Editing a nanobody against an AcrR family regulator

The target was an AcrR family transcriptional regulator from Pseudomonadota bacteria. Its site was mostly helical, with aromatic side chains, a short loop and a cluster of acidic residues.

Target sequence: MKPRKTPRQARSAATVAAIFEAAIQVLLTDGYHGLTTTRVAARAGVSVGTMYQYFPHRHALLYAVLEDYLEEVIKALQDASDAFSGKPVAQMAEGLSRAYLDAKLRGMPGTRALYVVATELETAPLVDDIVRRAEHIIFRALATVSDATFDDLHKVTYALRVLMVGTVRAVLEGDASPASVATLRSELPLMCKAYLVGASRPRS

Starting nanobody: EVQLVESGGGLVQPGRSLTLSCAASGFTLRGYYVGWYRQAPGKQRELVAAISGGYPSYADSVKGRFTISRDNAKNSIYLQMNSLRPEDTALYYCAAFRASLGALYWGQGTQVTVSS

Here is the predicted structure of the unmutated complex.
């Protein structure tokens, strides 16, 4: 059988995207335990048979949705690392923290539903891989800053990741009110900048 | 150019084993939902096994006999097929998709024939 041509690949890709969007909508409407592949197929406008051609059961679907979301967060961090490469440490701190927060907020309210998915599924291999890659990106980004060096860059990388991830999760799993989000938008970059400046030595 | 290329198919006797490989080029498989599908003549394409974030899933008909794995360093996925049966005869192809990128890629397939 020959590989699929571009127009057929484009239509199939749109179908998978519709399934993923529908999965988020069903999670928000019916909750984690109320999600079925039948409900997702109906919401996506595809047949149950088409649904099973991609995903044999709901866990496979939810795992794929979670992975797709986490890969977008990784991409946001990588893009910020590239954009601020070689800049002063304060600009890198703001760049990384804003990119991370924007990626998390862009997915709302789906982000809250996906925290539930991550809790209910055995996701350690996926999360461990994502954490390792995020720390690699941050480590390399901090190594490029123009005005600072770090005595123990691995420790600083770990602390910055935990600071960003933990702070954002606490707000988004909590009330996630407009006021709380606005506070996070102003204070997270400040916290990251203050930490990195305090942890650094000026470059002569 | 983006490609998925399958290999490892062939003619085998019932009860034997076979390993399929799928190598990706032009993109990085990490982060994609990837899987093996099969299509017998005159039948619809069906999912055999898939893997996402290290989590494998299988069609009921192959569970316990087939194992999917991914090697991100080699940008490849594999399907170990044990205890093969005549009904496993099909064209096997791999696919990779990632909804946020609007990406869905299919390989050309490799034939597996199980007969005495």
């Amino acid at each position: 059988m020959k590989p699929r041509k571009t127009p057929r690949q484009a239509r199939s890709a749109a179908t998978v995207a519709a399934i993923f969007e529908a999965a988020i909508q069903v999670l928000l409407t019916d909750g984690y335990h109320g999600l079925t592949t039948t409900r997702v197929a109906a919401r996506a406008g595809v047949s149950v048979g088409t649904m099973y051609q991609y995903f044999p059961h709901r866990h496979a679907l939810l795992y794929a949705v979670l992975e797709d979301y986490l890969e977008e967060v990784i991409k946001a961090l990588q893009d910020a690392s590239d954009a601020f490469s070689g800049k002063p440490v304060a600009q890198m701190a703001e760049g990384l923290s804003r990119a991370y927060l924007d990626a998390k907020l862009r997915g709302m309210p789906g982000t809250r539903a996906l925290y539930v998915v991550a809790t209910e599924l055995e996701t350690a291999p996926l999360v461990d891989d994502i954490v390792r890659r995020a720390e690699h990106i941050i480590f390399r980004a901090l190594a490029t800053v123009s005005d600072a060096t770090f005595d123990d860059l691995h420790k600083v990388t770990y602390a910055l990741r935990v600071l960003m991830v933990g702070t954002v999760r606490a707000v988004l799993e909590g009330d996630a009110s407009p006021a709380s989000v606005a506070t996070l938008r102003s204070e997270l970059p400040l916290m990251c900048k203050a930490y990195l400046v305090g942890a650094s030595r000026p470059r002569s | 150019e983006v490609q998925l290329v399958e290999s490892g198919g062939g003619l085998v006797q019932p009860g034997r084993s076979l390993t399929l490989s799928c190598a990706a080029s032009g993109f990085t498989l990490r982060g994609y939902y990837v899987g093996w599908y099969r299509q017998a003549p005159g039948k619809q394409r069906e999912l055999v096994a898939a893997i996402s974030g290290g989590y494998p899933s299988y069609a009921d008909s192959v569970k316990g006999r087939f194992t999917i794995s991914r090697d991100n360093a080699k940008n490849s996925i594999y399907l170990q097929m044990n205890s093969l049966r005549p009904e496993d005869t099909a064209l096997y192809y791999c696919a990779a998709f990632r909804a946020s990128l609007g990406a869905l890629y299919w390989g050309q397939g490799t034939q597996v024939t199980v007969s005495s």

All structures and binding outcomes here were computed, and none was checked by experiment. Residues are numbered sequentially along each chain, not by an antibody scheme. Each variant carried one edit to the template, the best design up to that point.

The first edit was Tyr33 to Leu in CDR1, the nanobody's first binding loop. The tyrosine lay against target Tyr54, Phe55 and Ala64 and hydrogen-bonded to the Tyr54 backbone. The variant was predicted to bind far more weakly than the template. No reliable bound structure emerged, perhaps because leucine lacks both the ring and the hydroxyl.

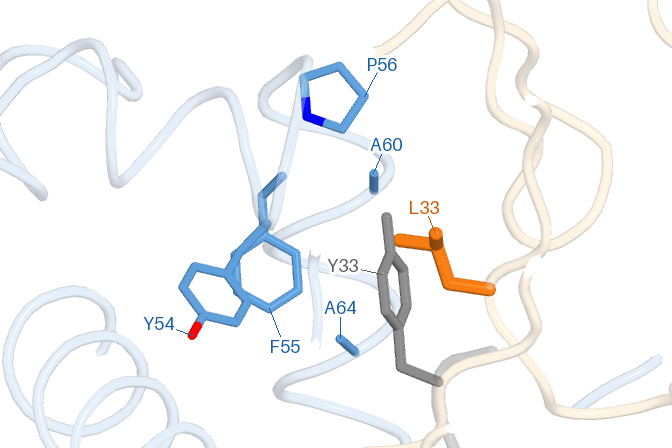
Tyr33 (gray) to Leu (orange), with target Tyr54, Phe55 and Ala64 in blue. Each close-up shows one of several predicted models, with close polar atoms joined by dashes; the discussion ignores those that don't recur across predictions.

Tyr33 to Trp put a larger ring at the same spot beside target Tyr54 and Phe55. This yielded a much looser predicted grip, again without a trustworthy placement. Aromatic character alone apparently could not replace tyrosine's shape and hydrogen bond, and Tyr33 stayed.

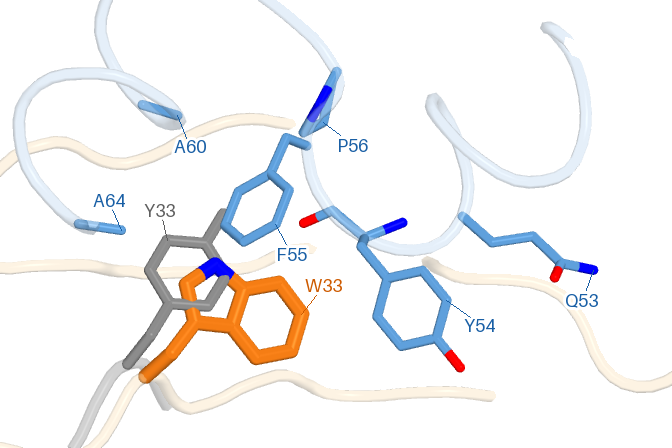
Tyr33 to Trp, with target Tyr54, Phe55 and Ala64.

Ser57 to Trp changed a CDR2 residue that grazed target Pro56, His57 and Ala60. In this variant, computed binding was far weaker than in the template. The nanobody could not be placed with confidence, possibly because tryptophan was too bulky to fit beside the target loop.

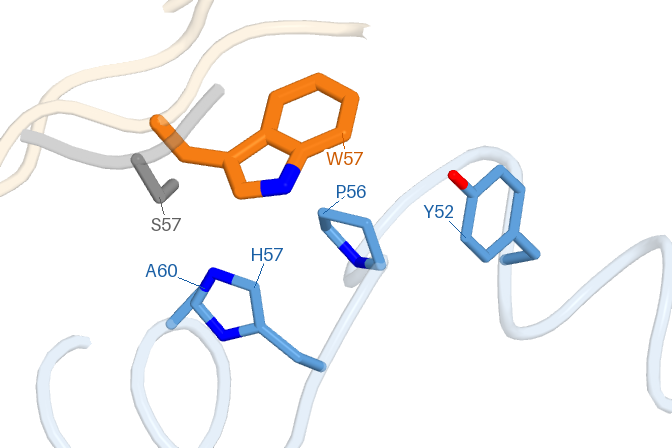
Ser57 to Trp, with target Pro56, His57 and Ala60.

Ser57 to Ala removed the hydroxyl from that same lightly engaged serine. The variant was predicted to bind tighter and became the template. Ala57 rested on target Pro56, while binder Ser52 engaged target Ala60 and binder Ser52, Gly53 and Arg70 gave up polar bonds to target Glu67. A small nonpolar group probably suited the proline ring without crowding it.

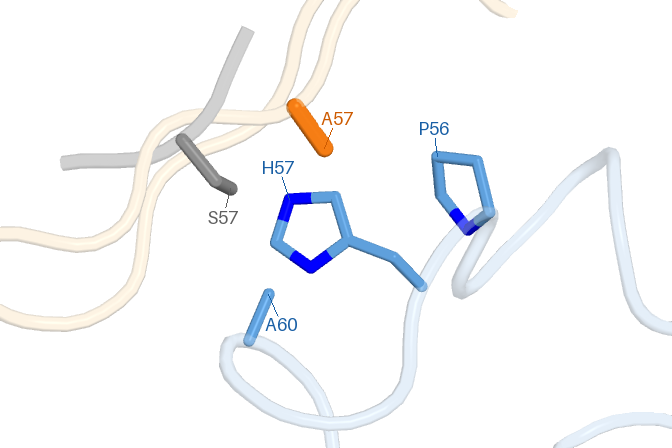
Ser57 to Ala, with target Pro56, His57 and Ala60.

Arg98 to Lys altered a CDR3 residue that formed salt bridges with target Asp68 and Glu72 and leaned on Glu71. The resulting binder gripped far less firmly in the prediction. Lysine kept the Glu71 contact but lost the bridges despite its positive charge, suggesting that arginine's longer reach and forked tip mattered.

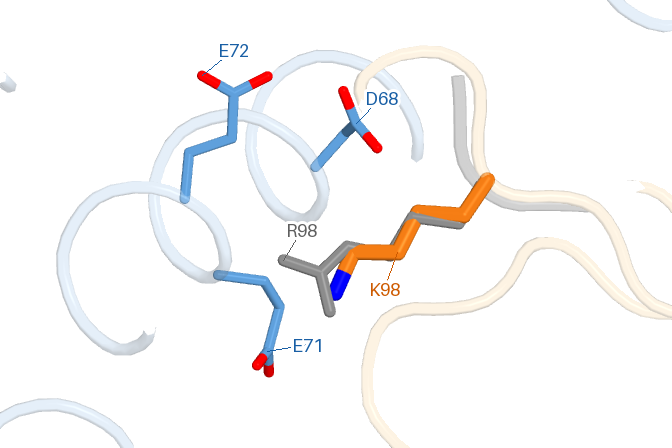
Arg98 to Lys, with target Asp68, Glu71 and Glu72.

Val34 to Met lengthened a CDR1 side chain with no lasting target contact. Modelled binding was weaker than in the template. Methionine also stayed clear of the target, but binder Arg30 lost a salt bridge to target Asp129, and binder Ser52 switched from target Ala60 back to Glu67. The added bulk may have shifted the binding loops indirectly.

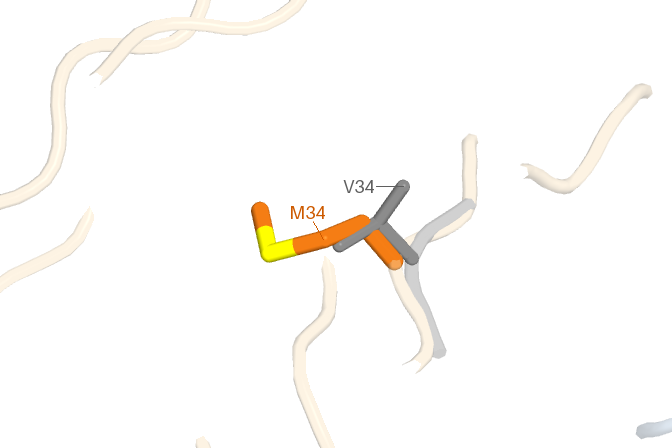
Val34 to Met, with no target residue near enough to show.

Leu104 to Phe placed a ring in CDR3, where leucine touched target Ser12. This variant was predicted to bind tighter, and the edit was carried forward. Phe104 covered target Ser12, Ala13, Val16 and Tyr54, and binder Arg45 and Trp106 both settled against target Arg8. The broad ring likely filled this patch more completely.

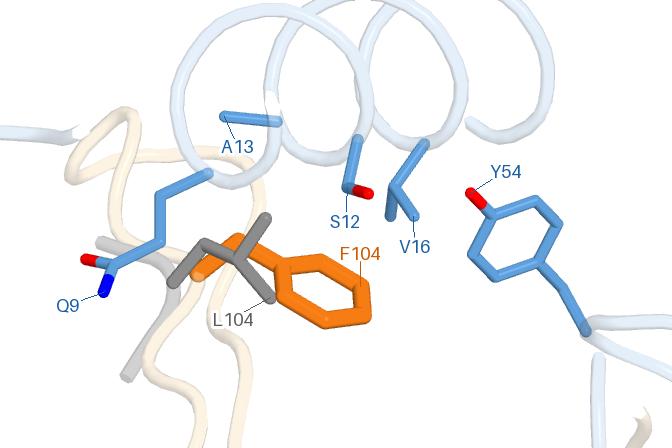
Leu104 to Phe, with target Ser12, Ala13, Val16 and Tyr54.

Phe97 to Ser removed a CDR3 ring that sat against target Val16 and Phe55. It yielded a firmer predicted grip, making this the new template. Serine only brushed Val16, but binder Tyr33 regained packing on target Tyr54, lost with the previous edit. The backbones of binder Ala99 and Trp106 also hydrogen-bonded to target Asp68 and Gln9, respectively. With Phe104 now nearby, the ring at 97 may have been crowding the interface.

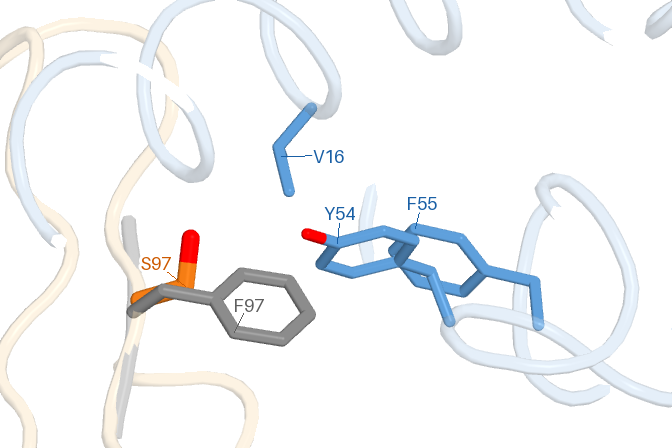
Phe97 to Ser, with target Val16, Tyr54 and Phe55.

Ser52 to Thr added a methyl group in CDR2, where serine hydrogen-bonded to the backbone of target Ala60 and Ala64 and touched Tyr63. In this variant, the computed association was weaker. Threonine contacted Tyr63 and Ala64 but hydrogen-bonded to target Glu67 instead. Its branch probably kept the hydroxyl from tucking against the helix backbone.

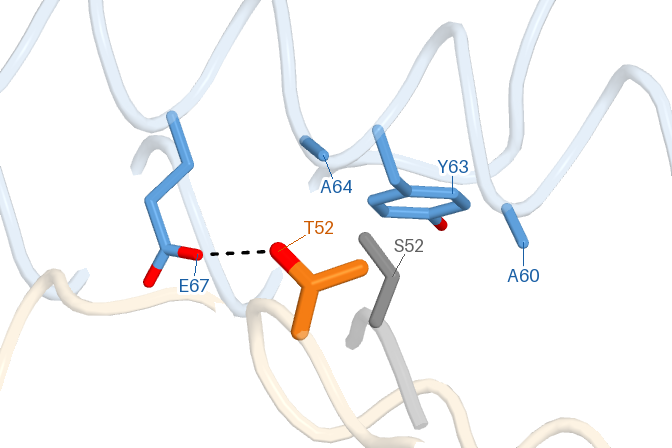
Ser52 to Thr, with target Ala60, Tyr63, Ala64 and Glu67.

Pro56 to Ala replaced the nanobody's own CDR2 proline, which skimmed target His57. Variant and template were predicted to bind about equally, so proline stayed. Alanine made a backbone hydrogen bond to His57, which apparently added little overall.

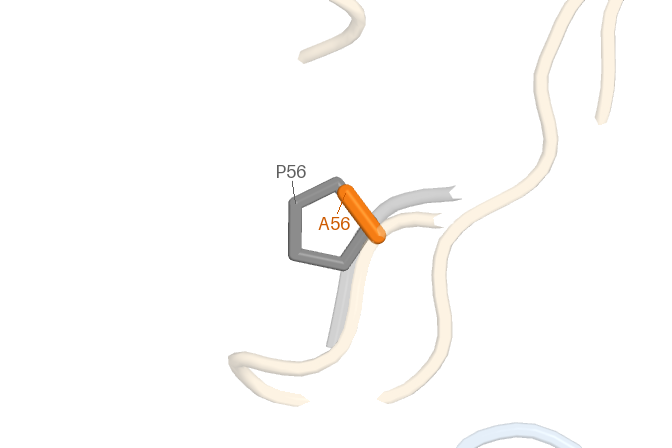
Binder Pro56 to Ala, with no target residue near enough to show.

Phe104 to Arg brought a charge to the position covering target Ser12, Ala13, Val16 and Tyr54. The modelled grip was less firm than the template's. Arginine kept those neighbours and hydrogen-bonded to Ser12, but binder Trp106 lost its hydrogen bonds to target Gln9 and Ser12 and its packing on Arg8. The arginine may have competed with Trp106 while suiting this largely nonpolar patch less well.

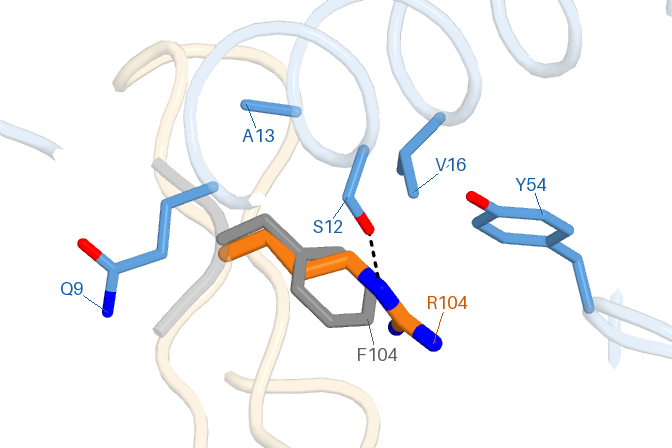
Phe104 to Arg, with target Gln9, Ser12, Ala13, Val16 and Tyr54.

Leu29 to Ile reshaped a CDR1 residue with no persistent target contact. Predicted binding was about as strong as in the template, and the edit was not kept. Isoleucine did not engage the target either, consistent with a mild swap outside the interface.

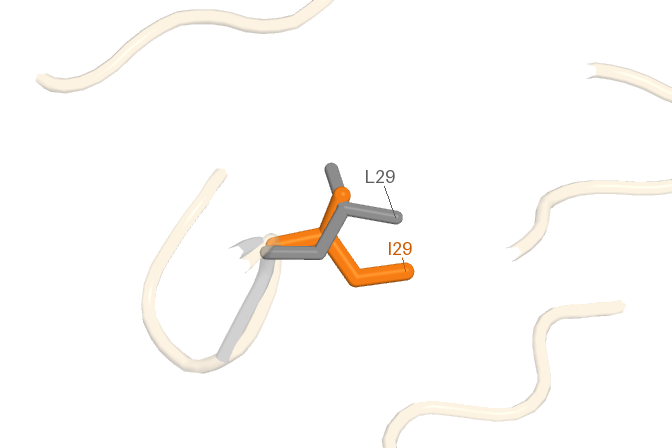
Leu29 to Ile, with no target residue near enough to show.

Gly31 to His added a side chain where CDR1 lightly met target Glu67 and Glu71. The variant was predicted to bind far more weakly. Histidine hydrogen-bonded to target Glu71 and Arg133, but binder Arg30 left Arg133, and binder Arg98 traded its salt bridge with target Glu72 for one with Glu71. Disturbing Arg98 may have cost more than the new bonds returned.

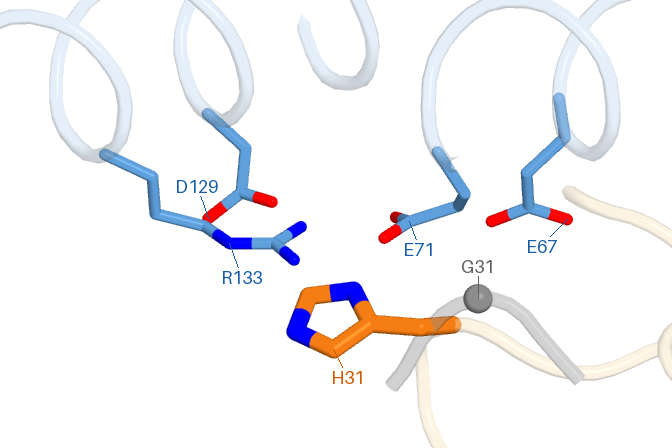
Gly31 to His, with target Glu67, Glu71, Asp129 and Arg133.

Tyr105 to Leu changed a CDR3 residue in glancing contact with target Gln9. It yielded a much looser computed grip. Leucine made no lasting contact, binder Arg45 parted from target Arg8, and binder Ser100 lost its backbone hydrogen bond to target Asp68. Tyrosine's own contact hardly explained so large a drop, though the ring may have supported the loop's shape.

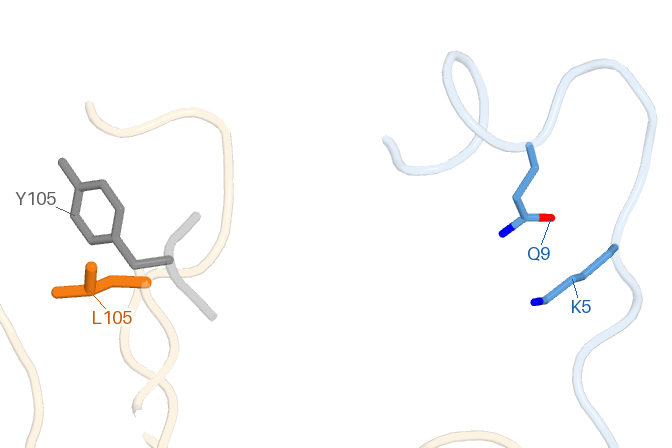
Tyr105 to Leu, with target Lys5 and Gln9.

Pro56 to Ser offered a small polar residue where the binder's proline skimmed target His57. Expected binding was about as strong as before, and the template stood. Serine made the same faint contact, suggesting that the proline ring was dispensable.

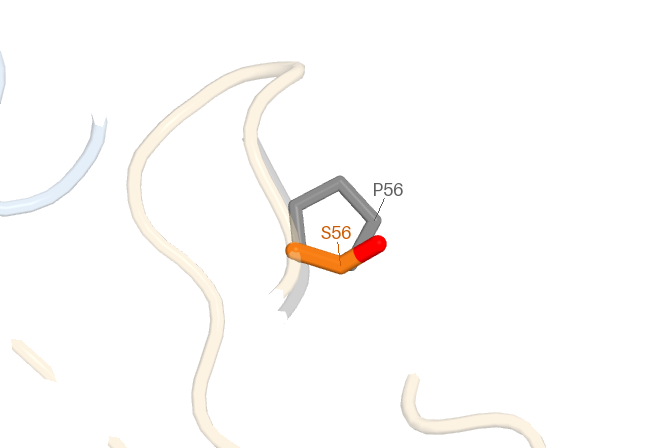
Binder Pro56 to Ser, with no target residue near enough to show.

Pro56 to Leu put a larger nonpolar group at that same binder position near target His57. The variant was predicted to bind about the same and was not adopted. Leucine had no steady partner, and contacts lost at target Gln53 may have been offset by gains at His57, Ala64 and Glu67.

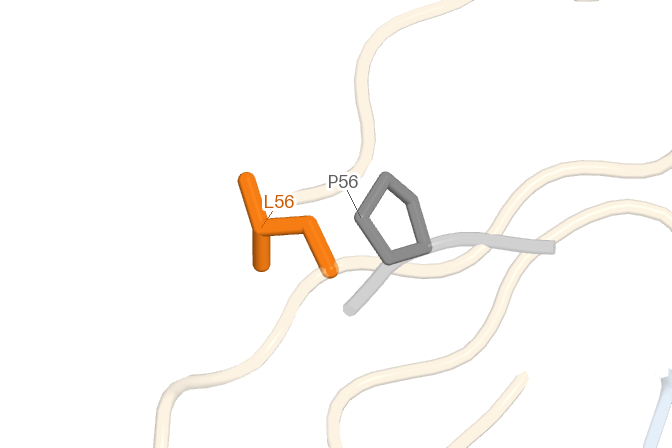
Binder Pro56 to Leu, with no target residue near enough to show.

Gly53 to Leu added bulk to CDR2 where glycine just reached target Tyr63. The predicted grip was less firm than the template's. Leucine met target Leu126 and Asp129 and made backbone hydrogen bonds to Tyr63 and Glu67. However, binder Tyr33 lost packing on target Tyr54, and binder Ser52 lost its hydrogen bond to target Ala60, suggesting that making room for leucine displaced more useful contacts.

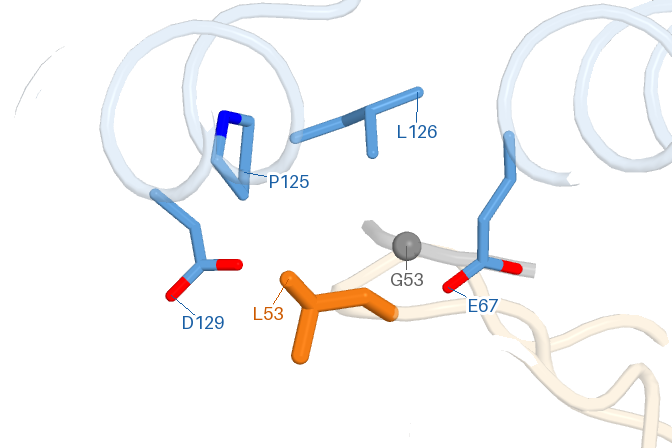
Gly53 to Leu, with the old binder overlaid on the new pose beside target Glu67, Leu126 and Asp129.

The best design combined Ser57 to Ala, Leu104 to Phe and Phe97 to Ser. It had a confidently modelled interface and was predicted to bind far better than the starting nanobody.

Final sequence: EVQLVESGGGLVQPGRSLTLSCAASGFTLRGYYVGWYRQAPGKQRELVAAISGGYPAYADSVKGRFTISRDNAKNSIYLQMNSLRPEDTALYYCAASRASLGAFYWGQGTQVTVSS

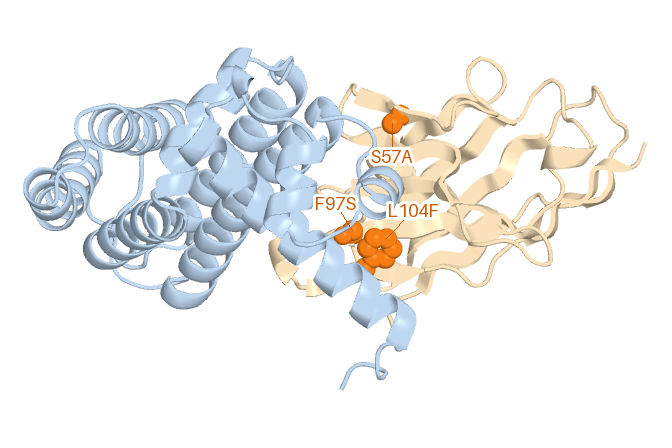
The final complex, with the target pale blue, the binder pale orange and the edited side chains as orange spheres.

For this target, the predictions favored a binder with tyrosine at 33 to reach the backbone of target Tyr54, arginine at 98 to bridge target Asp68 and Glu72, and phenylalanine at 104 to cover the patch around target Val16. Around these they favored small binder residues: serine at 52, alanine at 57, glycine at 31 and 53, and, with Phe104 present, serine at 97. Binder Tyr37, Leu47, Tyr55, Ser100 and Trp106 also supplied contacts, but were never edited.

Binder Val34 and Tyr105 were best left alone despite little direct contact, while positions 29 and 56 tolerated the swaps tried. The predictions argued against adding bulk at the small positions, placing a positive charge at 104, or gaining new hydrogen bonds, notably to target Glu67, at the expense of the surrounding fit.